# A nanobody against a Bacillota four helix bundle protein

Our target was a four helix bundle protein from Bacillota: MAEKKKELHLLRHAELFDDALVTVSAHAPKKFRNNIVHDLQITSENIVKSIFWANEYRQSDIQACLKYTKQAEINIRWMTRRLERARRMQCITPVEELDLGGQLATVEEYFAGWSDSNKKLSEELRQEELRKKNL

The starting nanobody, numbered sequentially along its chain, was: EVQLVESGGGVVQPGRSLRLSCAASGFTYDDYDDHWVRQAPGKGLEWIGNIDSGGSTDYNPSLKSLVTISRDDSTNTLYLQMNSLRAEDTAIYYCARAVYYEGGYVPRVYWGKGTLVTVSS

Backbone model:
């Protein structure tokens, strides 16, 4: 129940963050569209996609699940630096950075618990496999 | 439970000064940045400035000569001093706190409810 609820909240919050980011960054100066804005939007999309694929593989291929879990972690951490650059280059305002940052913090909070759950599942499956071998 | 509550808003005549307060309660972490933001009628949010955990301030360049942000750590209260108020300073004024939790990479942002300032003759 709690793990399933965290999973639903995580993907929903990542999608809400991506929606907000796309909306806010669409109004940036056109000269930054193909560099700063594109990179910002791709980084956000990669957070959502990595979470989605990690979840798709969780029951069938735990190693793929862990790979995408790590990708999500990397992109969440990178996202804060991309938001800061977008603000410095005036593609988003300081208020927009605050608001998007707050939404990203919610994503990170749910992600941390979910990531730990994925690692625990991997260890449980490894221990179960070892027990089978020793029979 | 964390809470931010703004106060000090009201009706004030042009040219006067006004100090807004933001009382913070329930926060257990001391690594944070505090911000003031405002929203004029029919407009988007406008950042006024911030004060970091070390007391260093930064301001919106268009407002820098008119505002001062300070914080009293003994009362956990954030202040916004506004001088030479004009009709265009009529807005809802919000405080926000970005808290840097140990072990997290992204600061968590909390918002107050806002206080209305009306600059009118």
């Amino acid at each position: 129940m709690a793990e399933k609820k965290k999973e639903l909240h995580l993907l929903r919050h990542a999608e809400l963050f991506d929606d907000a980011l796309v909306t806010v960054s669409a109004h940036a100066p056109k000269k930054f569209r193909n560099n700063i804005v594109h990179d910002l939007q791709i980084t956000s999309e990669n957070i959502v996609k990595s979470i989605f694929w990690a979840n798709e593989y969780r029951q069938s291929d735990i190693q793929a699940c862990l790979k995408y879990t790590k990708q999500a972690e990397i992109n969440i951490r990178w996202m804060t630096r991309r938001l800061e650059r977008a603000r410095r280059m005036q593609c988003i305002t300081p208020v927009e950075e605050l608001d998007l940052g707050g939404q990203l913090a919610t994503v990170e909070e749910y992600f941390a618990g979910w990531s730990d759950s994925n690692k625990k599942l991997s260890e449980e499956l490894r221990q179960e496999e070892l027990r089978k071998k020793n029979l | 439970e964390v809470q931010l509550v703004e106060s000090g808003g009201g009706v004030v005549q042009p040219g006067r000064s006004l100090r807004l307060s933001c009382a913070a309660s329930g926060f257990t972490y001391d690594d944070y940045d505090d911000h003031w933001v405002r929203q004029a009628p029919g407009k988007g949010l406008e950042w006024i400035g911030n004060i970091d955990s070390g007391g260093s301030t930064d301001y919106n360049p268009s407002l820098k000569s008119l505002v001062t942000i300070s914080r009293d750590d003994s009362t956990n209260t954030l202040y916004l001093q506004m001088n030479s108020l004009r009709a265009e300073d009529t807005a809802i004024y919000y405080c926000a706190r970005a808290v840097y939790y140990e072990g997290g990479y992204v600061p968590r942002v909390y918002w107050g409810k806002g206080t209305l300032v009306t600059v009118s003759s």

Every structure and binding outcome here was computed from a model, and none was measured.

## CDR3 and the target's glutamates

The first variant changed binder arginine 108 to leucine, in the CDR3 loop. In the starting design, our initial reference, this arginine formed a salt bridge with target Glu109. The variant was predicted to bind less tightly than the reference. It could not be placed reliably on the target, so blaming the lost charge was only an inference.

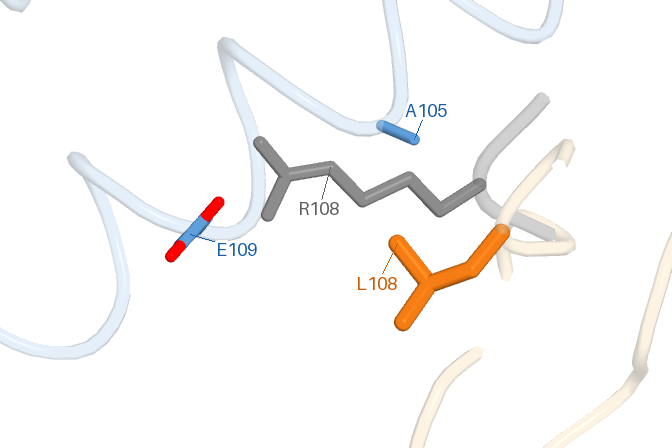
Arginine 108 to leucine, with the old side chain gray, the new one orange, and target Ala105 and Glu109 blue. The close-ups each come from a single predicted structure, whose polar contacts are dashed; the text counts only contacts that most of the models share.

Next came binder valine 106 to isoleucine. The valine lay against target Leu104, Ala105 and Glu108, and its backbone hydrogen-bonded to that glutamate. The computed call was that binding went down. No dependable pose emerged, though the site may have had little room for a larger side chain.

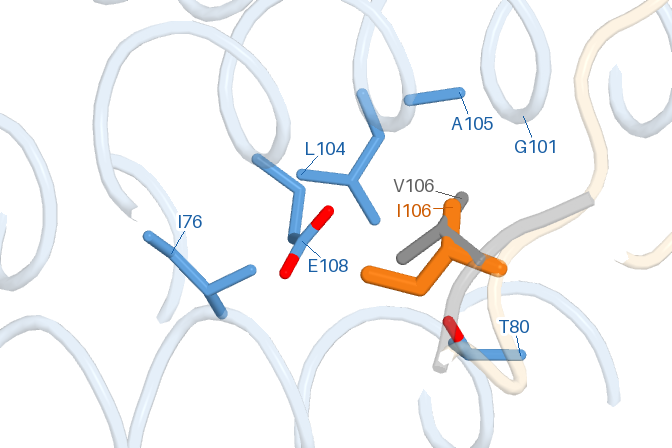
Valine 106 to isoleucine, with target residues including Leu104, Ala105 and Glu108.

Binder glycine 104 to tyrosine replaced a residue that only grazed target Glu108. According to the prediction, this variant bound far better, and it became the reference. The tyrosine packed against target Glu108, binder Arg108 gained a salt bridge to that same glutamate, and binder Tyr105 gained packing and a hydrogen bond with target Glu73. Replacing a flexible glycine may have steadied the whole loop.

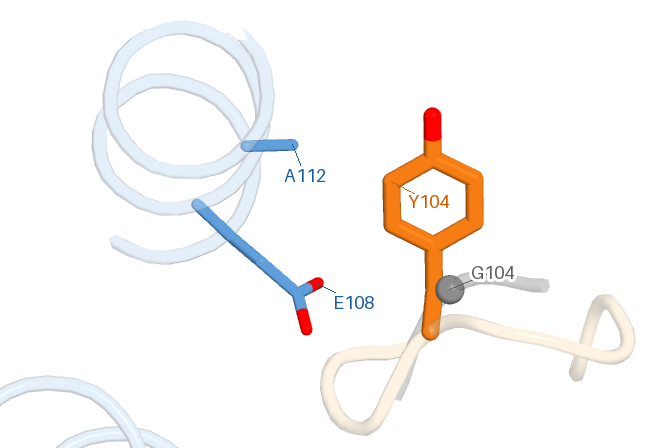
Glycine 104 to tyrosine, with target Glu108 and Ala112.

With Tyr104 carried forward, the next mutation was binder arginine 108 to glutamine. The arginine rested on target Ala105 and paired with target Glu108. Introduced into the binder, glutamine lowered the predicted affinity. It only brushed target Ala105 and Glu109, and the missing salt bridge presumably outweighed new packing between binder Tyr105 and target Glu108.

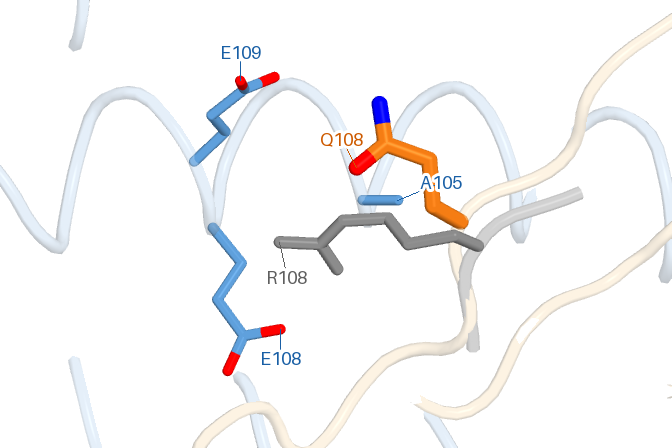
Arginine 108 to glutamine, with target Ala105, Glu108 and Glu109.

## The base and middle of CDR3

Binder alanine 98 to valine altered a position with no lasting target contact. The variant was expected to bind better, and it became the reference. The valine just reached target Leu98. Binder Pro107 replaced Val106 in packing against target Thr80, while binder Val109 lost its packing on target Leu98. The benefit may have come from repositioning the loop.

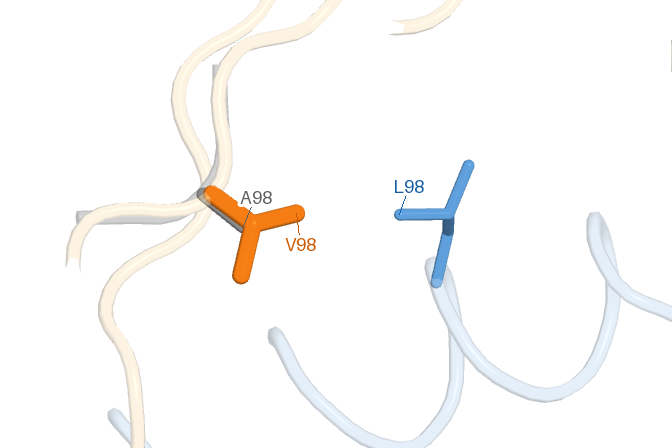
Alanine 98 to valine, with target Leu98.

On the design carrying Val98 and Tyr104 came binder tyrosine 104 to isoleucine. The ring had leaned on target Glu108. This variant was predicted to bind about as tightly as the reference, which kept its tyrosine. Isoleucine made only glancing contact with that glutamate, and binder Tyr105 lost its packing on target Glu73. Apparently, position 104 did not require an aromatic ring.

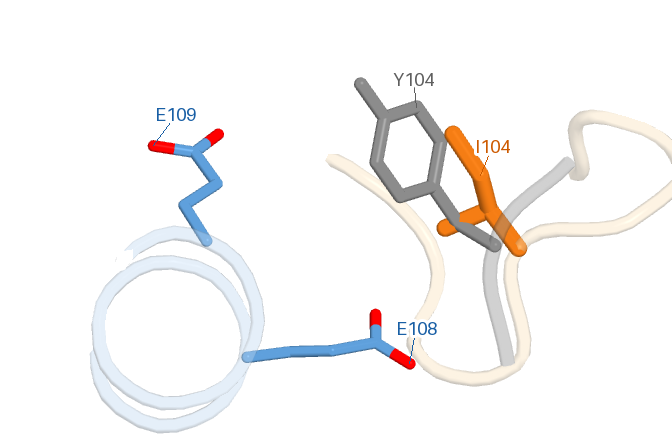
Tyrosine 104 to isoleucine, with target Glu108 and Glu109.

Binder arginine 108 to leucine was then tried in this background, where the arginine lay on target Ala105 and formed salt bridges with target Glu108 and Glu109. The computed call was a steep drop in binding. Leucine kept the alanine contact but could not pair with the acids, suggesting that packing alone was insufficient here.

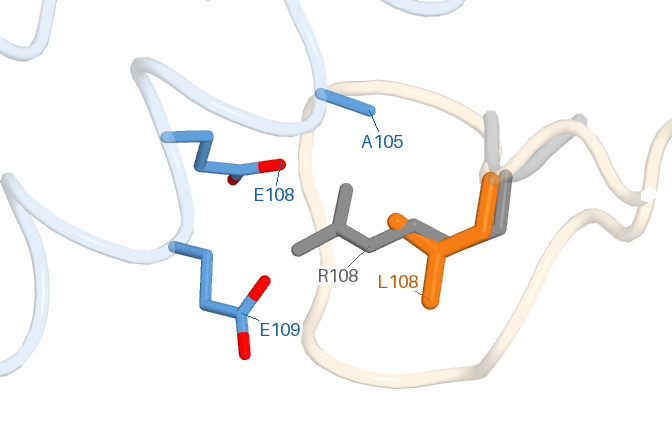
Arginine 108 to leucine, with target Ala105, Glu108 and Glu109.

Binder valine 106 to tyrosine replaced the residue nestled against target Leu104, Ala105 and Glu108. According to the prediction, the variant bound far worse than the reference. There was no trustworthy pose to inspect, but as with isoleucine, crowding against the helix was a plausible cause.

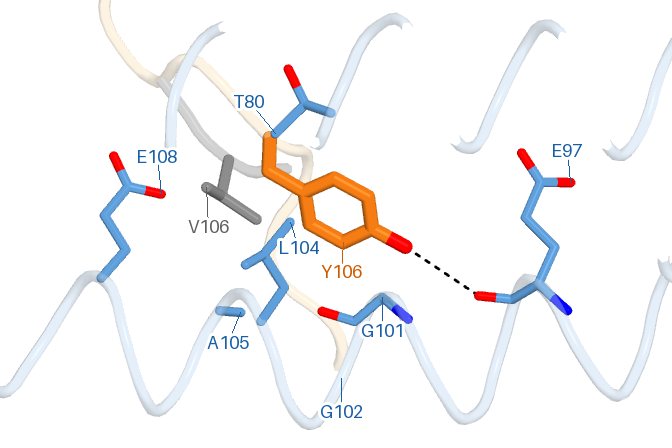
Valine 106 to tyrosine, with target residues including Thr80, Leu104, Ala105 and Glu108.

Next door came binder tyrosine 105 to leucine. The tyrosine packed against target Glu73 and Arg77, hydrogen-bonding to Glu73 and, through its backbone, to target Glu108. Introducing leucine improved the predicted affinity, and this variant became the reference.

Leucine kept the backbone bond and fitted among target Glu73, Ile76, Arg77, Glu108 and Phe111. Binder Val106 also gained contact with target Ile76, while binder Tyr104 eased away from target Glu108. Reaching the hydrophobic isoleucine and phenylalanine probably more than repaid the lost hydrogen bond to target Glu73.

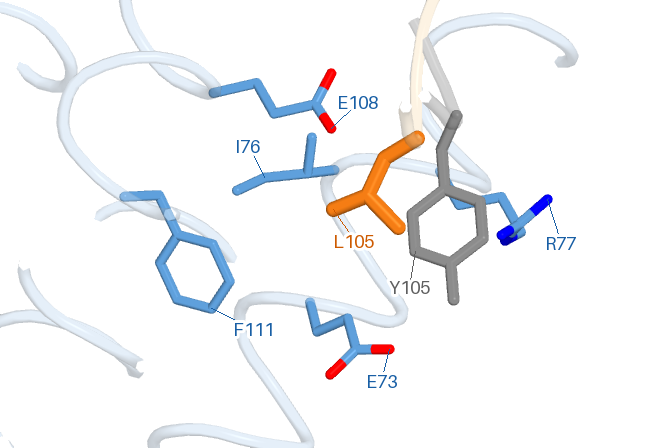
Tyrosine 105 to leucine, with target Glu73, Ile76, Arg77, Glu108 and Phe111.

With Leu105 carried forward, binder valine 98 to isoleucine enlarged a residue that lightly touched target Leu98. The variant was expected to bind worse than the reference. Isoleucine packed more fully on that leucine, but binder Leu105 and Val106 lost their backbone hydrogen bonds to target Glu108, and binder Arg108 came off target Ala105. Extra bulk at the base may have displaced the rest of the loop.

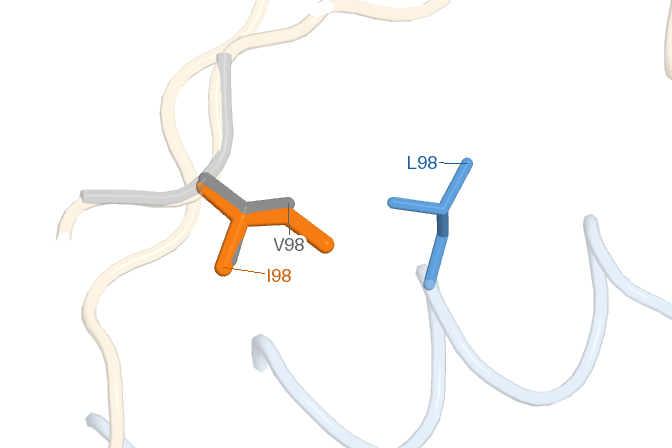
Valine 98 to isoleucine, with target Leu98.

## The proline facing target Thr80

Binder proline 107 to alanine removed a ring that sat against target Thr80. This variant was predicted to bind less tightly than the reference. Alanine skimmed target Gly101 and Ala105, binder Val106 traded target Ile76 for Thr80, and binder Leu105 lost target Phe111. The rigid proline had probably helped hold its neighbors against those hydrophobic residues.

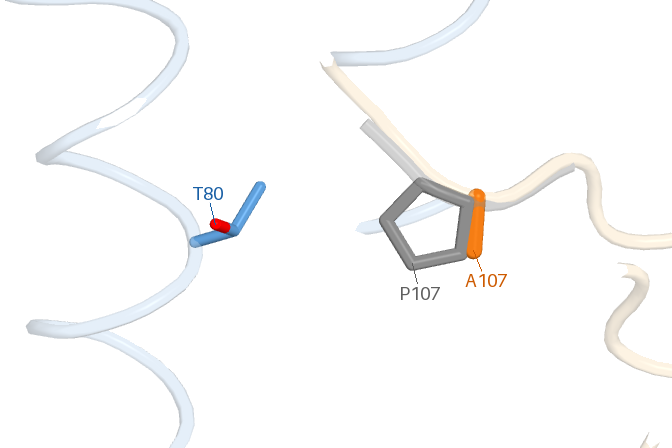
Proline 107 to alanine, with target Thr80.

Binder proline 107 to glutamate altered the same contact with target Thr80. The computed call was that binding fell sharply. Glutamate made only faint contact with target Thr80, Gly101 and Ala105. Besides removing the ring, it brought a negative charge toward an acidic helix, which may explain the larger penalty.

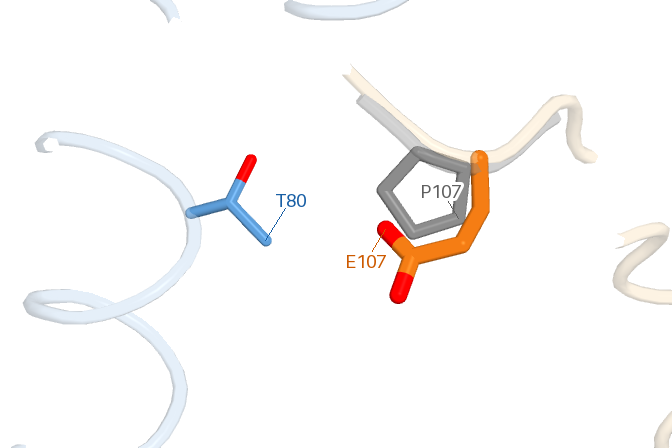
Proline 107 to glutamate, with target Thr80.

## The loop around target Glu108

Binder arginine 108 to glutamine was tried again, now alongside Leu105. The arginine still touched target Ala105 and paired with target Glu108 and Glu109. Once introduced, glutamine compromised the predicted affinity. It hydrogen-bonded to target Glu108, but a neutral amide seemed a poor substitute for a positive charge.

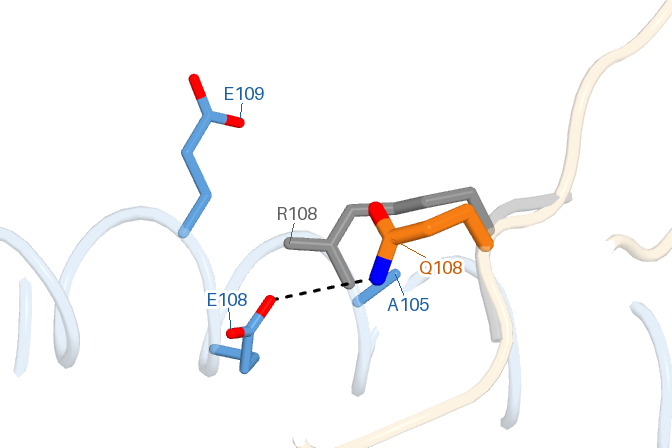
Arginine 108 to glutamine, with target Ala105, Glu108 and Glu109.

Binder arginine 108 to asparagine put a shorter amide in place of those same salt bridges. The variant was expected to bind far worse than the reference. Asparagine scarcely reached target Ala105, and the backbone bonds from binder Leu105 and Val106 to target Glu108 disappeared. It probably lacked both the charge and the reach to anchor the loop.

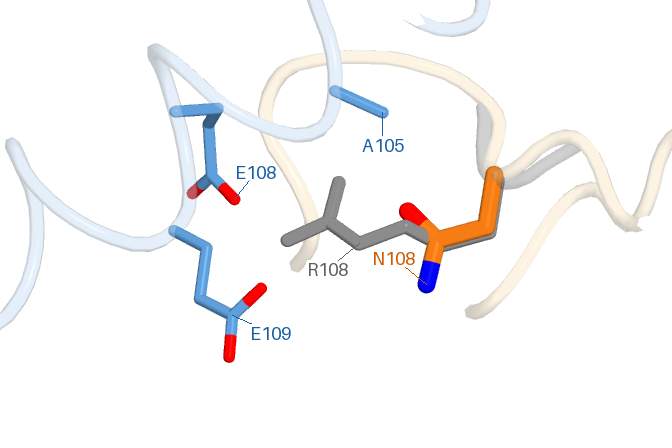
Arginine 108 to asparagine, with target Ala105, Glu108 and Glu109.

Binder tyrosine 104 to glycine restored the starting residue where the ring now only grazed target Glu108. This variant was predicted to bind less tightly than the reference. Glycine brushed target Arg77, binder Leu105 and Val106 lost their backbone bonds to target Glu108, and binder Arg108 left target Ala105. This again suggested that a side chain here supported the loop's shape, even with little contact of its own.

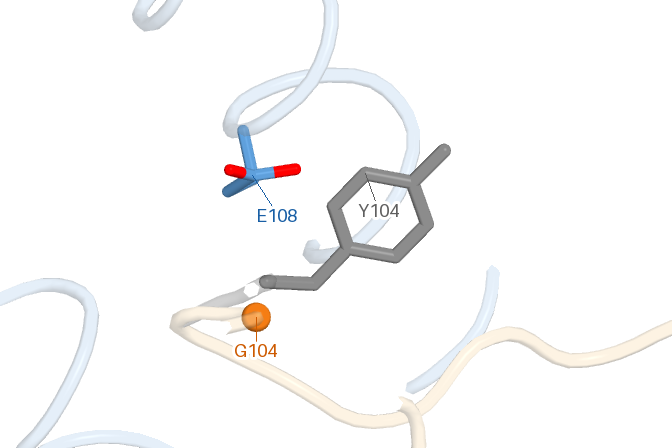
Tyrosine 104 to glycine, with target Glu108.

Binder arginine 108 to glycine removed the side chain that met target Ala105, Glu108 and Glu109. The computed call was weaker binding. Only a slight touch on the alanine remained, and the loop's backbone bonds to target Glu108 were lost. Missing charge was the likely cause, though the contacts did not explain why glycine cost less than asparagine.

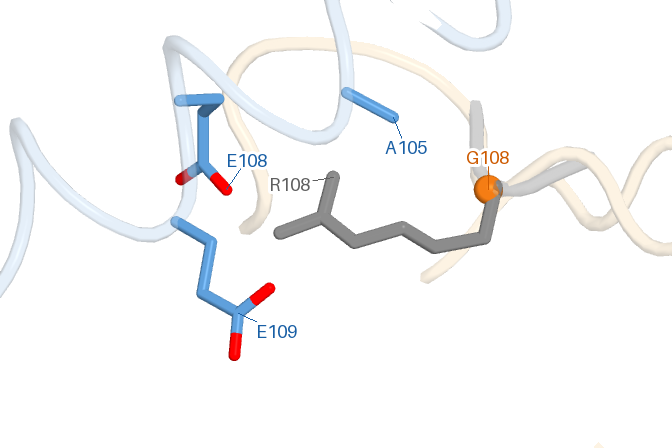
Arginine 108 to glycine, with target Ala105, Glu108 and Glu109.

Binder arginine 108 to valine offered the same target alanine and glutamates a branched, nonpolar residue. According to the prediction, the variant bound far worse than the reference. Valine hardly met target Ala105, and the loop's backbone bonds to target Glu108 were again absent. Like leucine, it appeared poorly matched to this acidic patch.

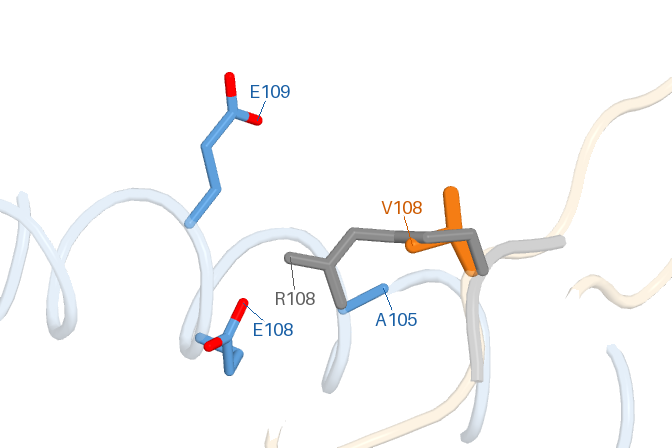
Arginine 108 to valine, with target Ala105, Glu108 and Glu109.

Binder leucine 105 to glutamate replaced the residue seated among target Glu73, Ile76, Arg77, Glu108 and Phe111. Introducing it lowered the predicted affinity relative to the reference. Glutamate kept the backbone bond and formed a salt bridge with target Arg77, but packed only against that arginine, and binder Val106 lost target Ile76. The new charge pair apparently could not replace the hydrophobic packing.

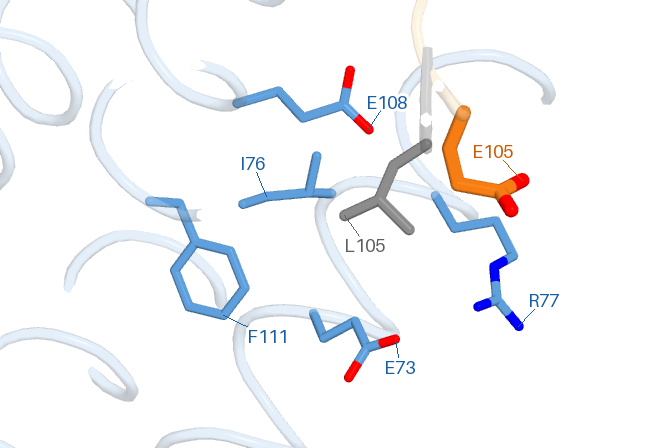
Leucine 105 to glutamate, with target Glu73, Ile76, Arg77, Glu108 and Phe111.

## The whole interface

The highest-ranked design combined alanine 98 to valine, glycine 104 to tyrosine and tyrosine 105 to leucine. Its interface was modeled with confidence, and it was predicted to bind far better than the start.

Its sequence was: EVQLVESGGGVVQPGRSLRLSCAASGFTYDDYDDHWVRQAPGKGLEWIGNIDSGGSTDYNPSLKSLVTISRDDSTNTLYLQMNSLRAEDTAIYYCARVVYYEGYLVPRVYWGKGTLVTVSS

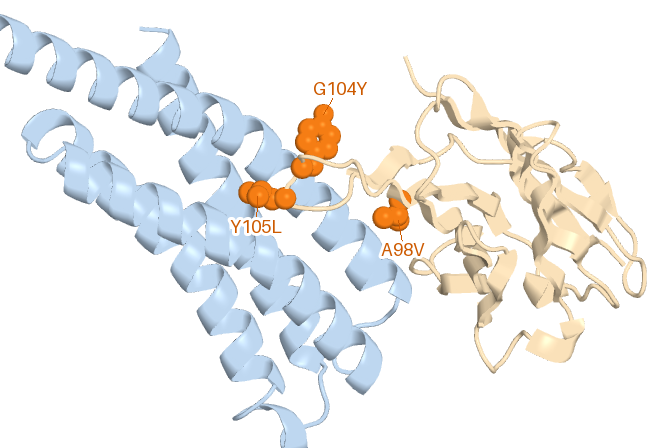
The final complex, with the target pale blue, the binder pale orange, and side chains that differ from the start as orange spheres.

So what did this target want from a binder? The predictions favored an interface carried by CDR3 positions 105 to 108: leucine at 105 to reach target Ile76 and Phe111, a compact valine at 106, proline at 107 against target Thr80, and a positively charged arginine at 108 for target Glu108 and Glu109. In support, they favored valine at binder position 98 and a substantial side chain, tyrosine or isoleucine, at 104. Binder His35, Val37, Leu45, Trp47, Val109 and Trp111 covered target Pro94, Val95, Leu98 and Gly102, but were never varied.

The predictions argued against glycine at binder position 104, glutamate at 105 or 107, alanine at 107, anything larger than valine among the residues tried at 98 and 106, and every tested replacement of Arg108. They also favored preserving the loop's backbone hydrogen bonds to target Glu108, even over closer packing elsewhere.